Q: The target is a tetratrico peptide repeat group 5 domain-containing protein from Geodermatophilaceae.

Target sequence: MLACWRWDETRDPALESELRAGADLHPSTRVDLADLLRTAGRLDEARSALEAGALRSEEESWRPLGSLLAEEFDHPVAAAAAYRAGIDAGDLHCHHDLGVLLLDQGDVDGAIEQLLRGAEGGDQLAARVLRQVLDAES

Starting nanobody, numbered sequentially rather than by an antibody scheme: QVQLQESGGGLVQAGGSLRLSCAASGTIGRLNDVGWYRQAPGKEREFVATITPGGSTNYADSVKGRFTISRDNAKNTVYLQMNSLKPEDTAVYYCAVERLTYFGGFYWGQGTQVTVSS

A: Every structure and change in binding here is a prediction, not a measurement.

Q: With the starting nanobody as the first round's template, how would R99S+L100F+T101V+F103L change engagement with the target?

A: It is predicted to weaken engagement. In the template's CDR3 loop, R99 forms a salt bridge and T101 a hydrogen bond with target E71, which serine and valine respectively cannot reproduce. Binder L100 makes a backbone hydrogen bond to target H96, and binder F103 rests against target P64, S67 and their neighbours. The variant cannot be placed reliably, and no single mutation can be blamed.

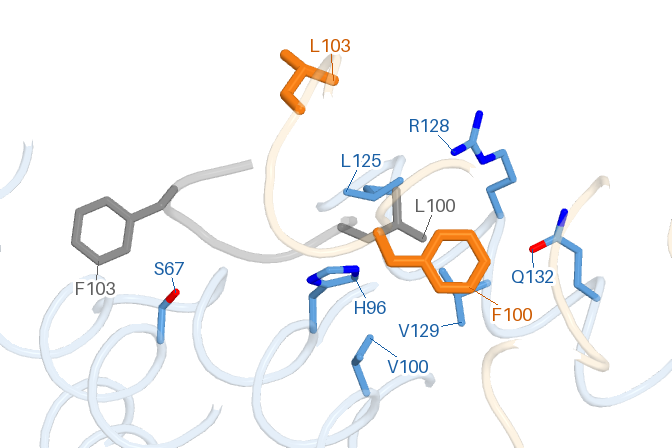
L100F and F103L near target S67, H96 and V100, with old side chains gray, new ones orange and target residues blue. Only one of the repeated predictions is pictured each time, with dashes for its possible hydrogen bonds; the description keeps to bonds found in a majority of the models.

Q: How does R30Q+L31T+T52E+Y102H stack up against the template?

A: Behind it on predicted binding. Binder R30 and T52 have little or no contact to lose. Binder L31, in CDR1, lies against target Q132, and binder Y102 against target V31, R63 and P64. Shrinking those two may cost packing, but the variant's position is too uncertain to tell.

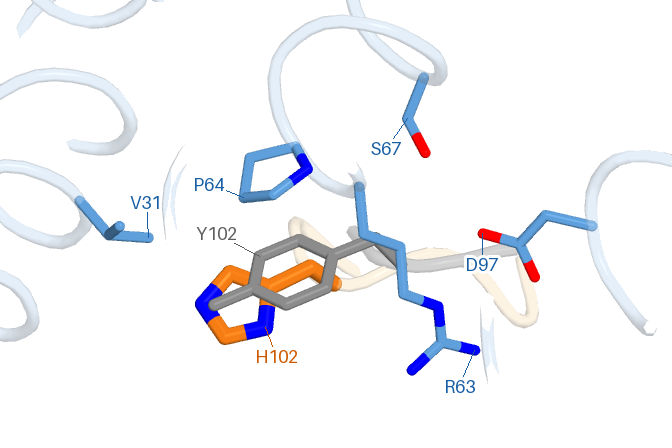
Y102H with target V31, R63, P64, S67 and D97.

Q: Would T52S+P53V+L100D+F103W disrupt binding?

A: No, predicted binding looks about the same, so the template stays. Binder D100 trades the backbone bond to target H96 for a salt bridge with target R128 and contact with L125. Binder W103 keeps most of phenylalanine's contacts and hydrogen bonds to the backbone of target P64. The two CDR2 positions, 52 and 53, remain marginal. Gains and losses may cancel.

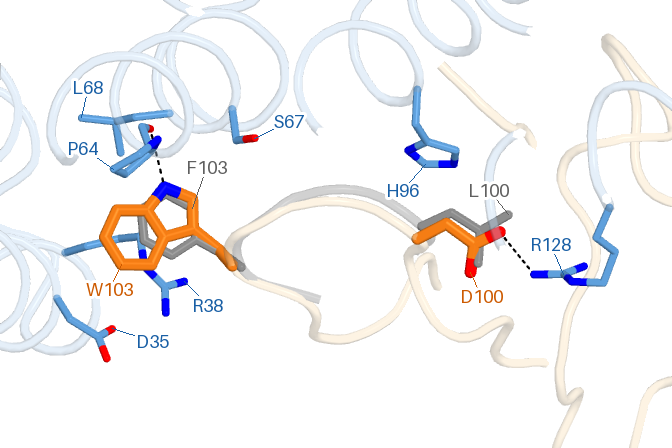
F103W and L100D with target D35, R38, P64, H96 and R128.

Q: What is the expected effect of Y102R?

A: It is expected to diminish binding. The tyrosine ring offers a broad face to target V31, R63 and P64. Arginine would replace it with a flexible, positive chain near the positive R63. That mismatch is an inference, as the variant has no dependable pose.

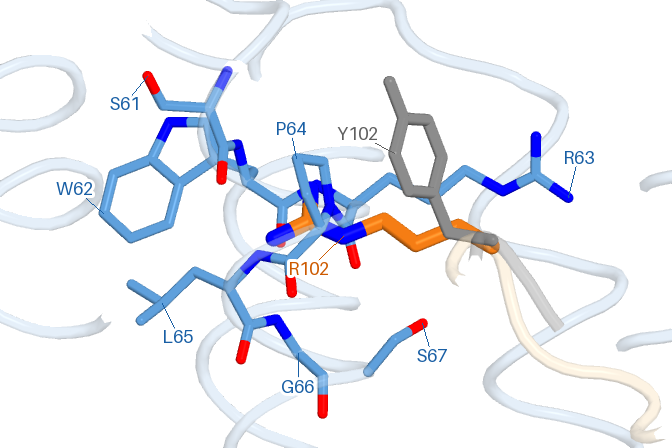
Y102R laid onto the template's pose, beside target R63, P64 and S67.

Q: What verdict would you give Y102S?

A: Unfavourable; predicted binding goes down. Its contacts are uncertain, but serine is too short to cover the same patch. Since it adds no charge, loss of the tyrosine ring is a plausible cause shared with Y102R.

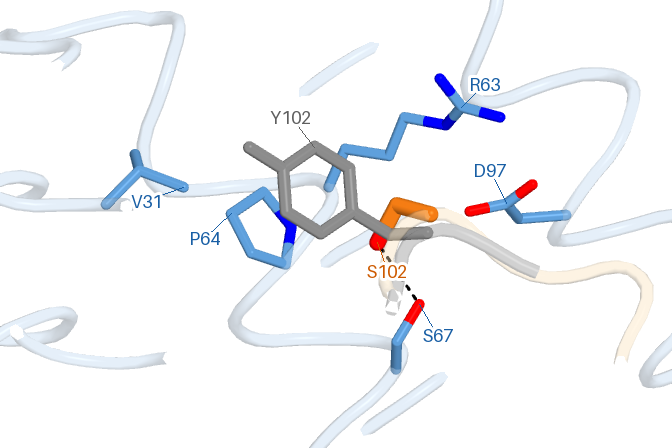
Y102S with target V31, R63, P64 and S67.

Q: True or false: T101I strengthens binding.

A: False; modelled binding gets weaker. Binder T101 both touches and hydrogen bonds to target E71. Isoleucine is similarly branched but bulkier and has no hydroxyl, which suggests that a small polar group suits this spot. Where the variant sits is unclear.

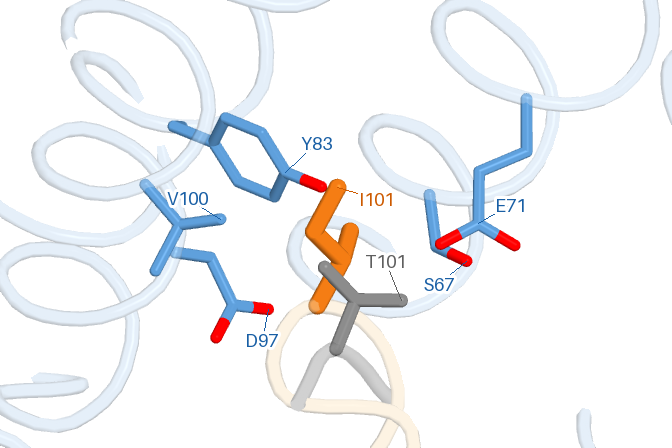
T101I with target S67, E71, Y83, D97 and V100.

Q: How would R30Y+D33N+T52D+P53I change engagement?

A: It is predicted to strengthen engagement, and becomes the template. Binder R30 only grazes target A136 and E137, whereas tyrosine settles against the hydrophobic target residues L103 and V133. The other three make little or no contact. The pose shifts: binder Y102 switches its backbone hydrogen bond from target S67 to D97, binder L100 loses its bond to target H96, and binder L31 stops packing against target Q132. The new aromatic contact may help, but the credit belongs to the set.

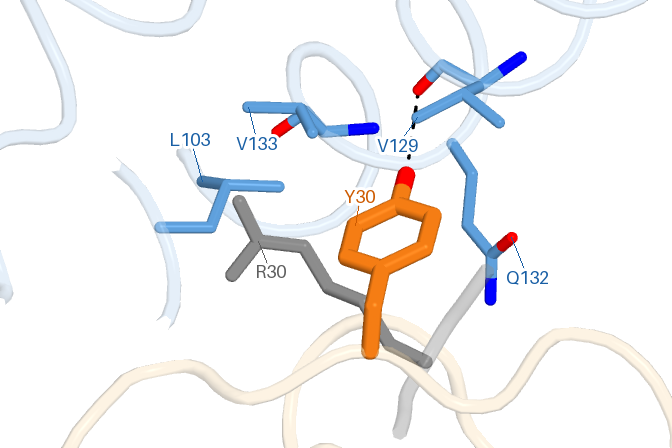
R30Y, with the old binder laid onto the new pose, near target L103, V129, Q132 and V133.

Q: How does Y30S+D52S+G54D+F103R compare with that template?

A: Far behind it on predicted binding. Two packed rings go at once: binder Y30, against target L103 and V133, and binder F103, against target D35, R38, P64, S67 and L68. The new arginine might also repel target R38. Binder D52 and G54 have no stable contacts beforehand. The variant's placement is unresolved, and the causes cannot be separated.

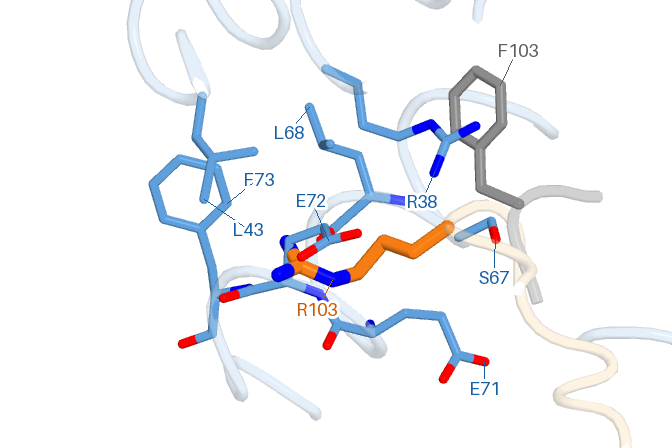
F103R laid onto the template's pose, near target R38, S67, L68 and E71.

Q: Would N32G disrupt binding?

A: No, it enhances computed binding and is carried forward. This CDR1 asparagine only brushes target V129, and glycine makes no lasting contact. The gains appear elsewhere: binder Q1 forms a backbone-to-backbone hydrogen bond with target E71, binder T27 meets target D74, and binder I53 meets target V133. Glycine's backbone freedom may let the loop settle more comfortably.

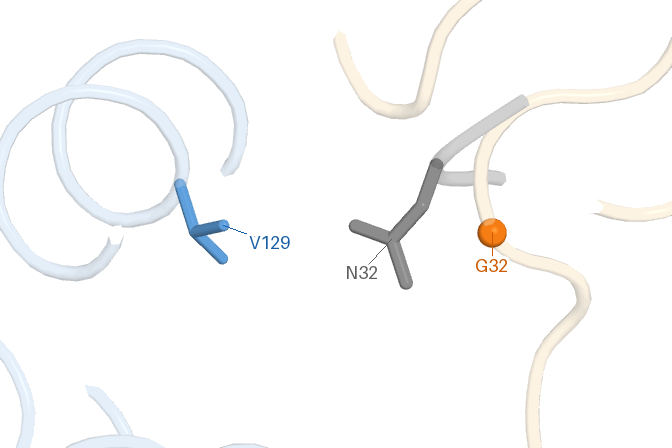
N32G beside target V129.

Q: In short, what should F103P do to binding?

A: It is expected to enhance binding greatly, and joins the template. Phenylalanine's broad contact with target D35, R38, P64, S67 and L68 disappears, and proline has no steady contact of its own. The pose shifts, bringing binder T27 against target E71 and E72, and binder Y30 against target E71. They leave target D74 and L103 respectively, and the bond from binder Q1 is lost. Local contacts do not explain the gain; proline may restrain CDR3 in a shape that suits the new pose.

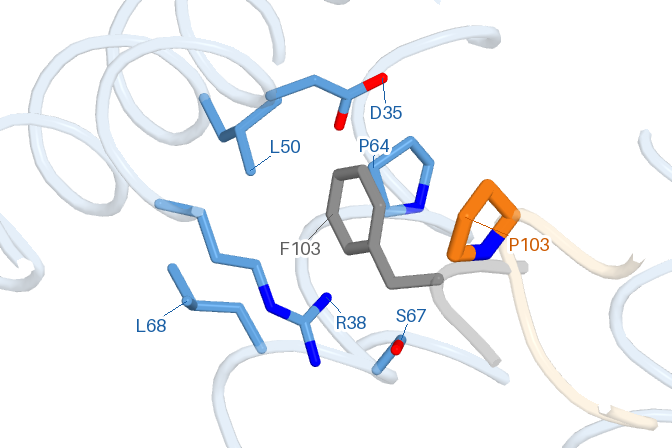
F103P with target D35, R38, P64, S67 and L68.

Q: What is your verdict on L100R?

A: Very unfavourable; predicted binding falls steeply. Binder L100 now sits in a hydrophobic patch formed by target V100, L125 and V129. No trustworthy pose emerges for arginine, but burying a charge there is probably costly.

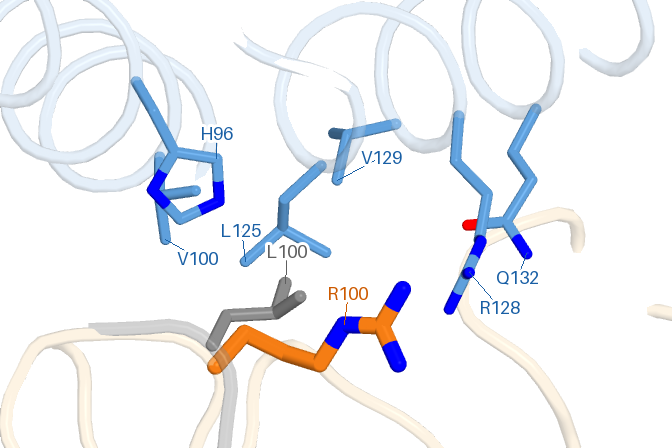
L100R with target V100, L125, R128 and V129.

Q: True or false: E98D strengthens binding.

A: False; computed binding gets much weaker. Binder E98, in CDR3, forms a salt bridge with target R128. Aspartate keeps the charge but is one carbon shorter, so reach may be what matters. The variant's structure is too uncertain to confirm that.

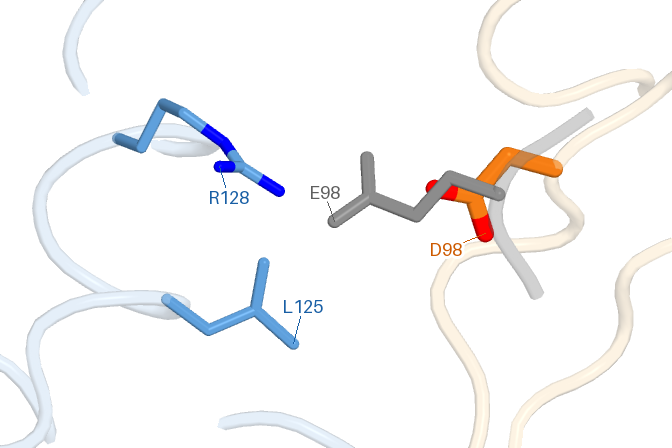
E98D with target L125 and R128.

Q: How would Y30W change engagement?

A: It weakens predicted engagement greatly. Tyrosine lies against target E71, V100 and D104. Tryptophan keeps the last two and even hydrogen bonds to D104, but loses E71. Binder T27 also comes away from target E71, and binder I53 from target L103. The larger ring may unsettle the surrounding fit by more than a new hydrogen bond repays.

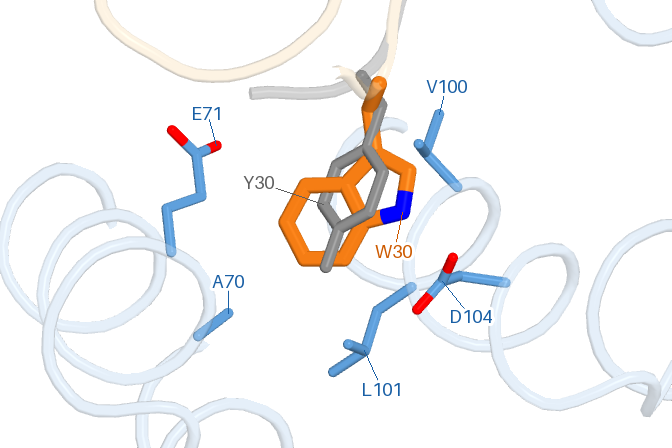
Y30W with target E71, V100 and D104.

Q: Where does R99G stand against the template?

A: Far behind in modelled binding. Glycine gives up the salt bridge to target E71, and binder T27 loses its hold on target E71 and E72. Removing arginine also relieves a close approach to the like-charged target R38, but that apparently counts for less than the lost contacts.

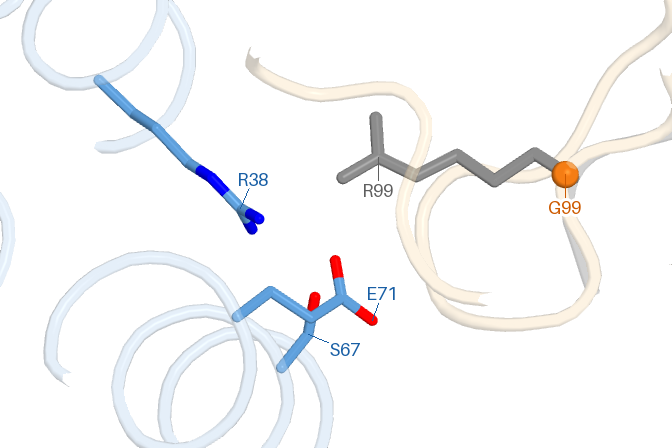
R99G with target R38, S67 and E71.

Q: Would Y102M disrupt binding?

A: Yes, severe disruption is predicted. In this template, binder Y102 hydrogen bonds to target D35, packs against target D35, R63 and P64, and makes backbone hydrogen bonds to target S67 and D97. Methionine's contacts cannot be assigned, but it has neither ring nor hydroxyl, suggesting that hydrophobicity alone is not enough.

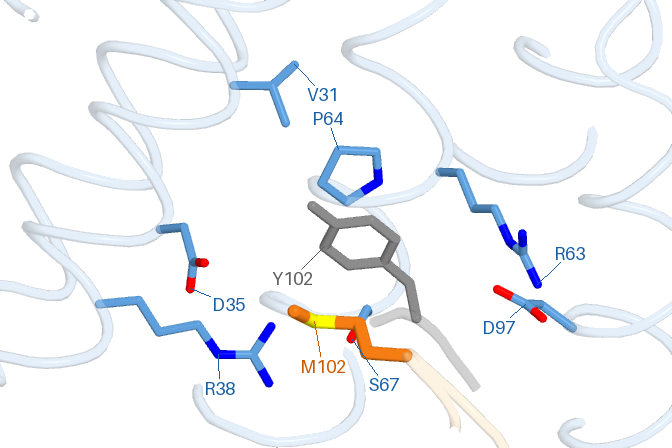
Y102M with target D35, R63, P64, S67 and D97.

Q: What effect is expected from G29I+Y30R+N33P+D52S?

A: It is expected to diminish binding sharply. Binder R30 only skims target L103 and D104, giving up tyrosine's packing, and binder P33 loses asparagine's hydrogen bonds to target R128 and Q132. Binder I29 adds just glancing contacts, while binder S52 still meets target Q132. Binder I53 and L100 also lose target L103 and L125 respectively. Positions 30 and 33 are the likeliest causes, though neither is isolated here.

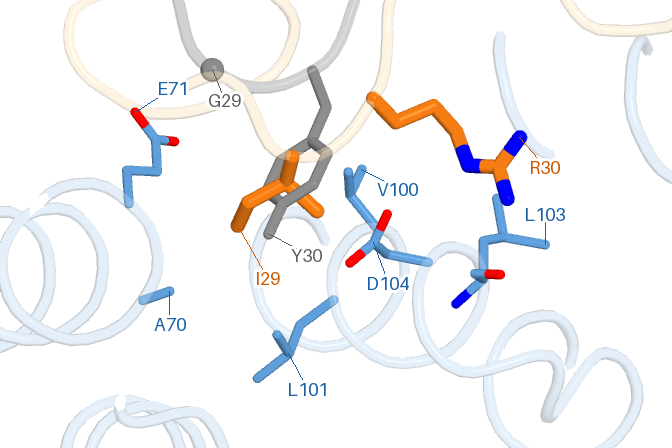
Y30R and G29I with target E71, V100, L103 and D104.

Q: What verdict does L100D get on its own?

A: Strongly unfavourable; predicted binding drops a long way. The variant cannot be positioned with confidence, but as with arginine, a charge probably suits target V100, L125 and V129 poorly. The same mutation is tolerated in the third round, alongside three others and in an earlier pose, so the preference for leucine seems to depend on context.

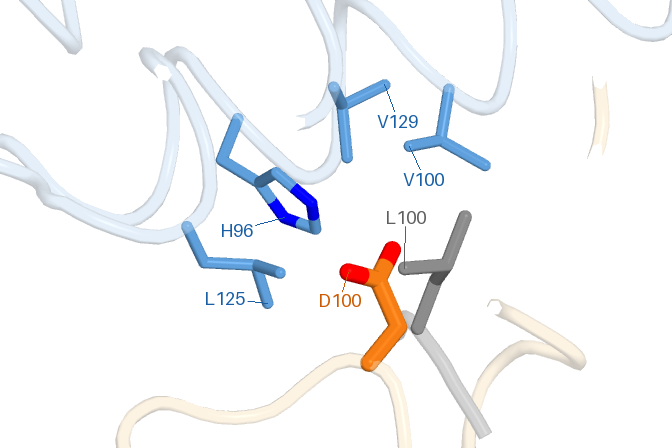
L100D laid onto the template's pose, with target H96, V100, L125 and V129.

Q: True or false: G54N strengthens binding.

A: False; predicted binding is far weaker. This CDR2 glycine makes only faint contact with target Q132 and A136, and the variant's pose is unsettled, so contacts do not explain the loss. The loop may need glycine's small size or backbone freedom.

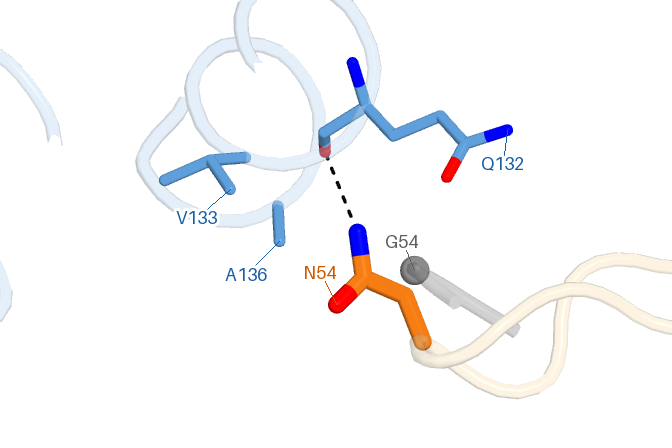
G54N with target Q132, V133 and A136.

Q: Which design is best overall?

A: The one carrying R30Y+N32G+D33N+T52D+P53I+F103P. Its predicted binding is far better than the starting nanobody's, and its interface is modelled with confidence.

Final sequence: QVQLQESGGGLVQAGGSLRLSCAASGTIGYLGNVGWYRQAPGKEREFVATIDIGGSTNYADSVKGRFTISRDNAKNTVYLQMNSLKPEDTAVYYCAVERLTYPGGFYWGQGTQVTVSS

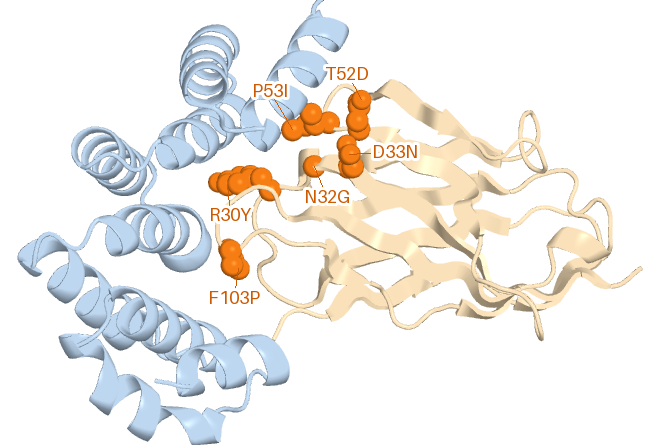
The whole final complex, with the target pale blue, the binder pale orange and side chains that differ from the start as orange spheres.

Q: What does this target want from a binder?

A: In CDR3, the predictions favor glutamate at 98 to reach target R128, and arginine at 99 and threonine at 101 to bond with target E71. They favor leucine at 100 for the hydrophobic patch of target V100, L125 and V129, and tyrosine at 102 against target D35, R63 and P64.

In CDR1, they favor tyrosine at 30 across target E71, V100 and D104, with binder T27 against target E71 and E72. Binder N33, D52 and I53 gather around target Q132, though their separate worth is untested. Glycine at 32 and 54 and proline at 103 are favored with little direct contact, perhaps for loop shape.

In the final pose, the predictions argue against a charge at binder position 100, a shorter acid at 98, removing the groups that bond to target E71, or replacing the tyrosine at 30 or 102.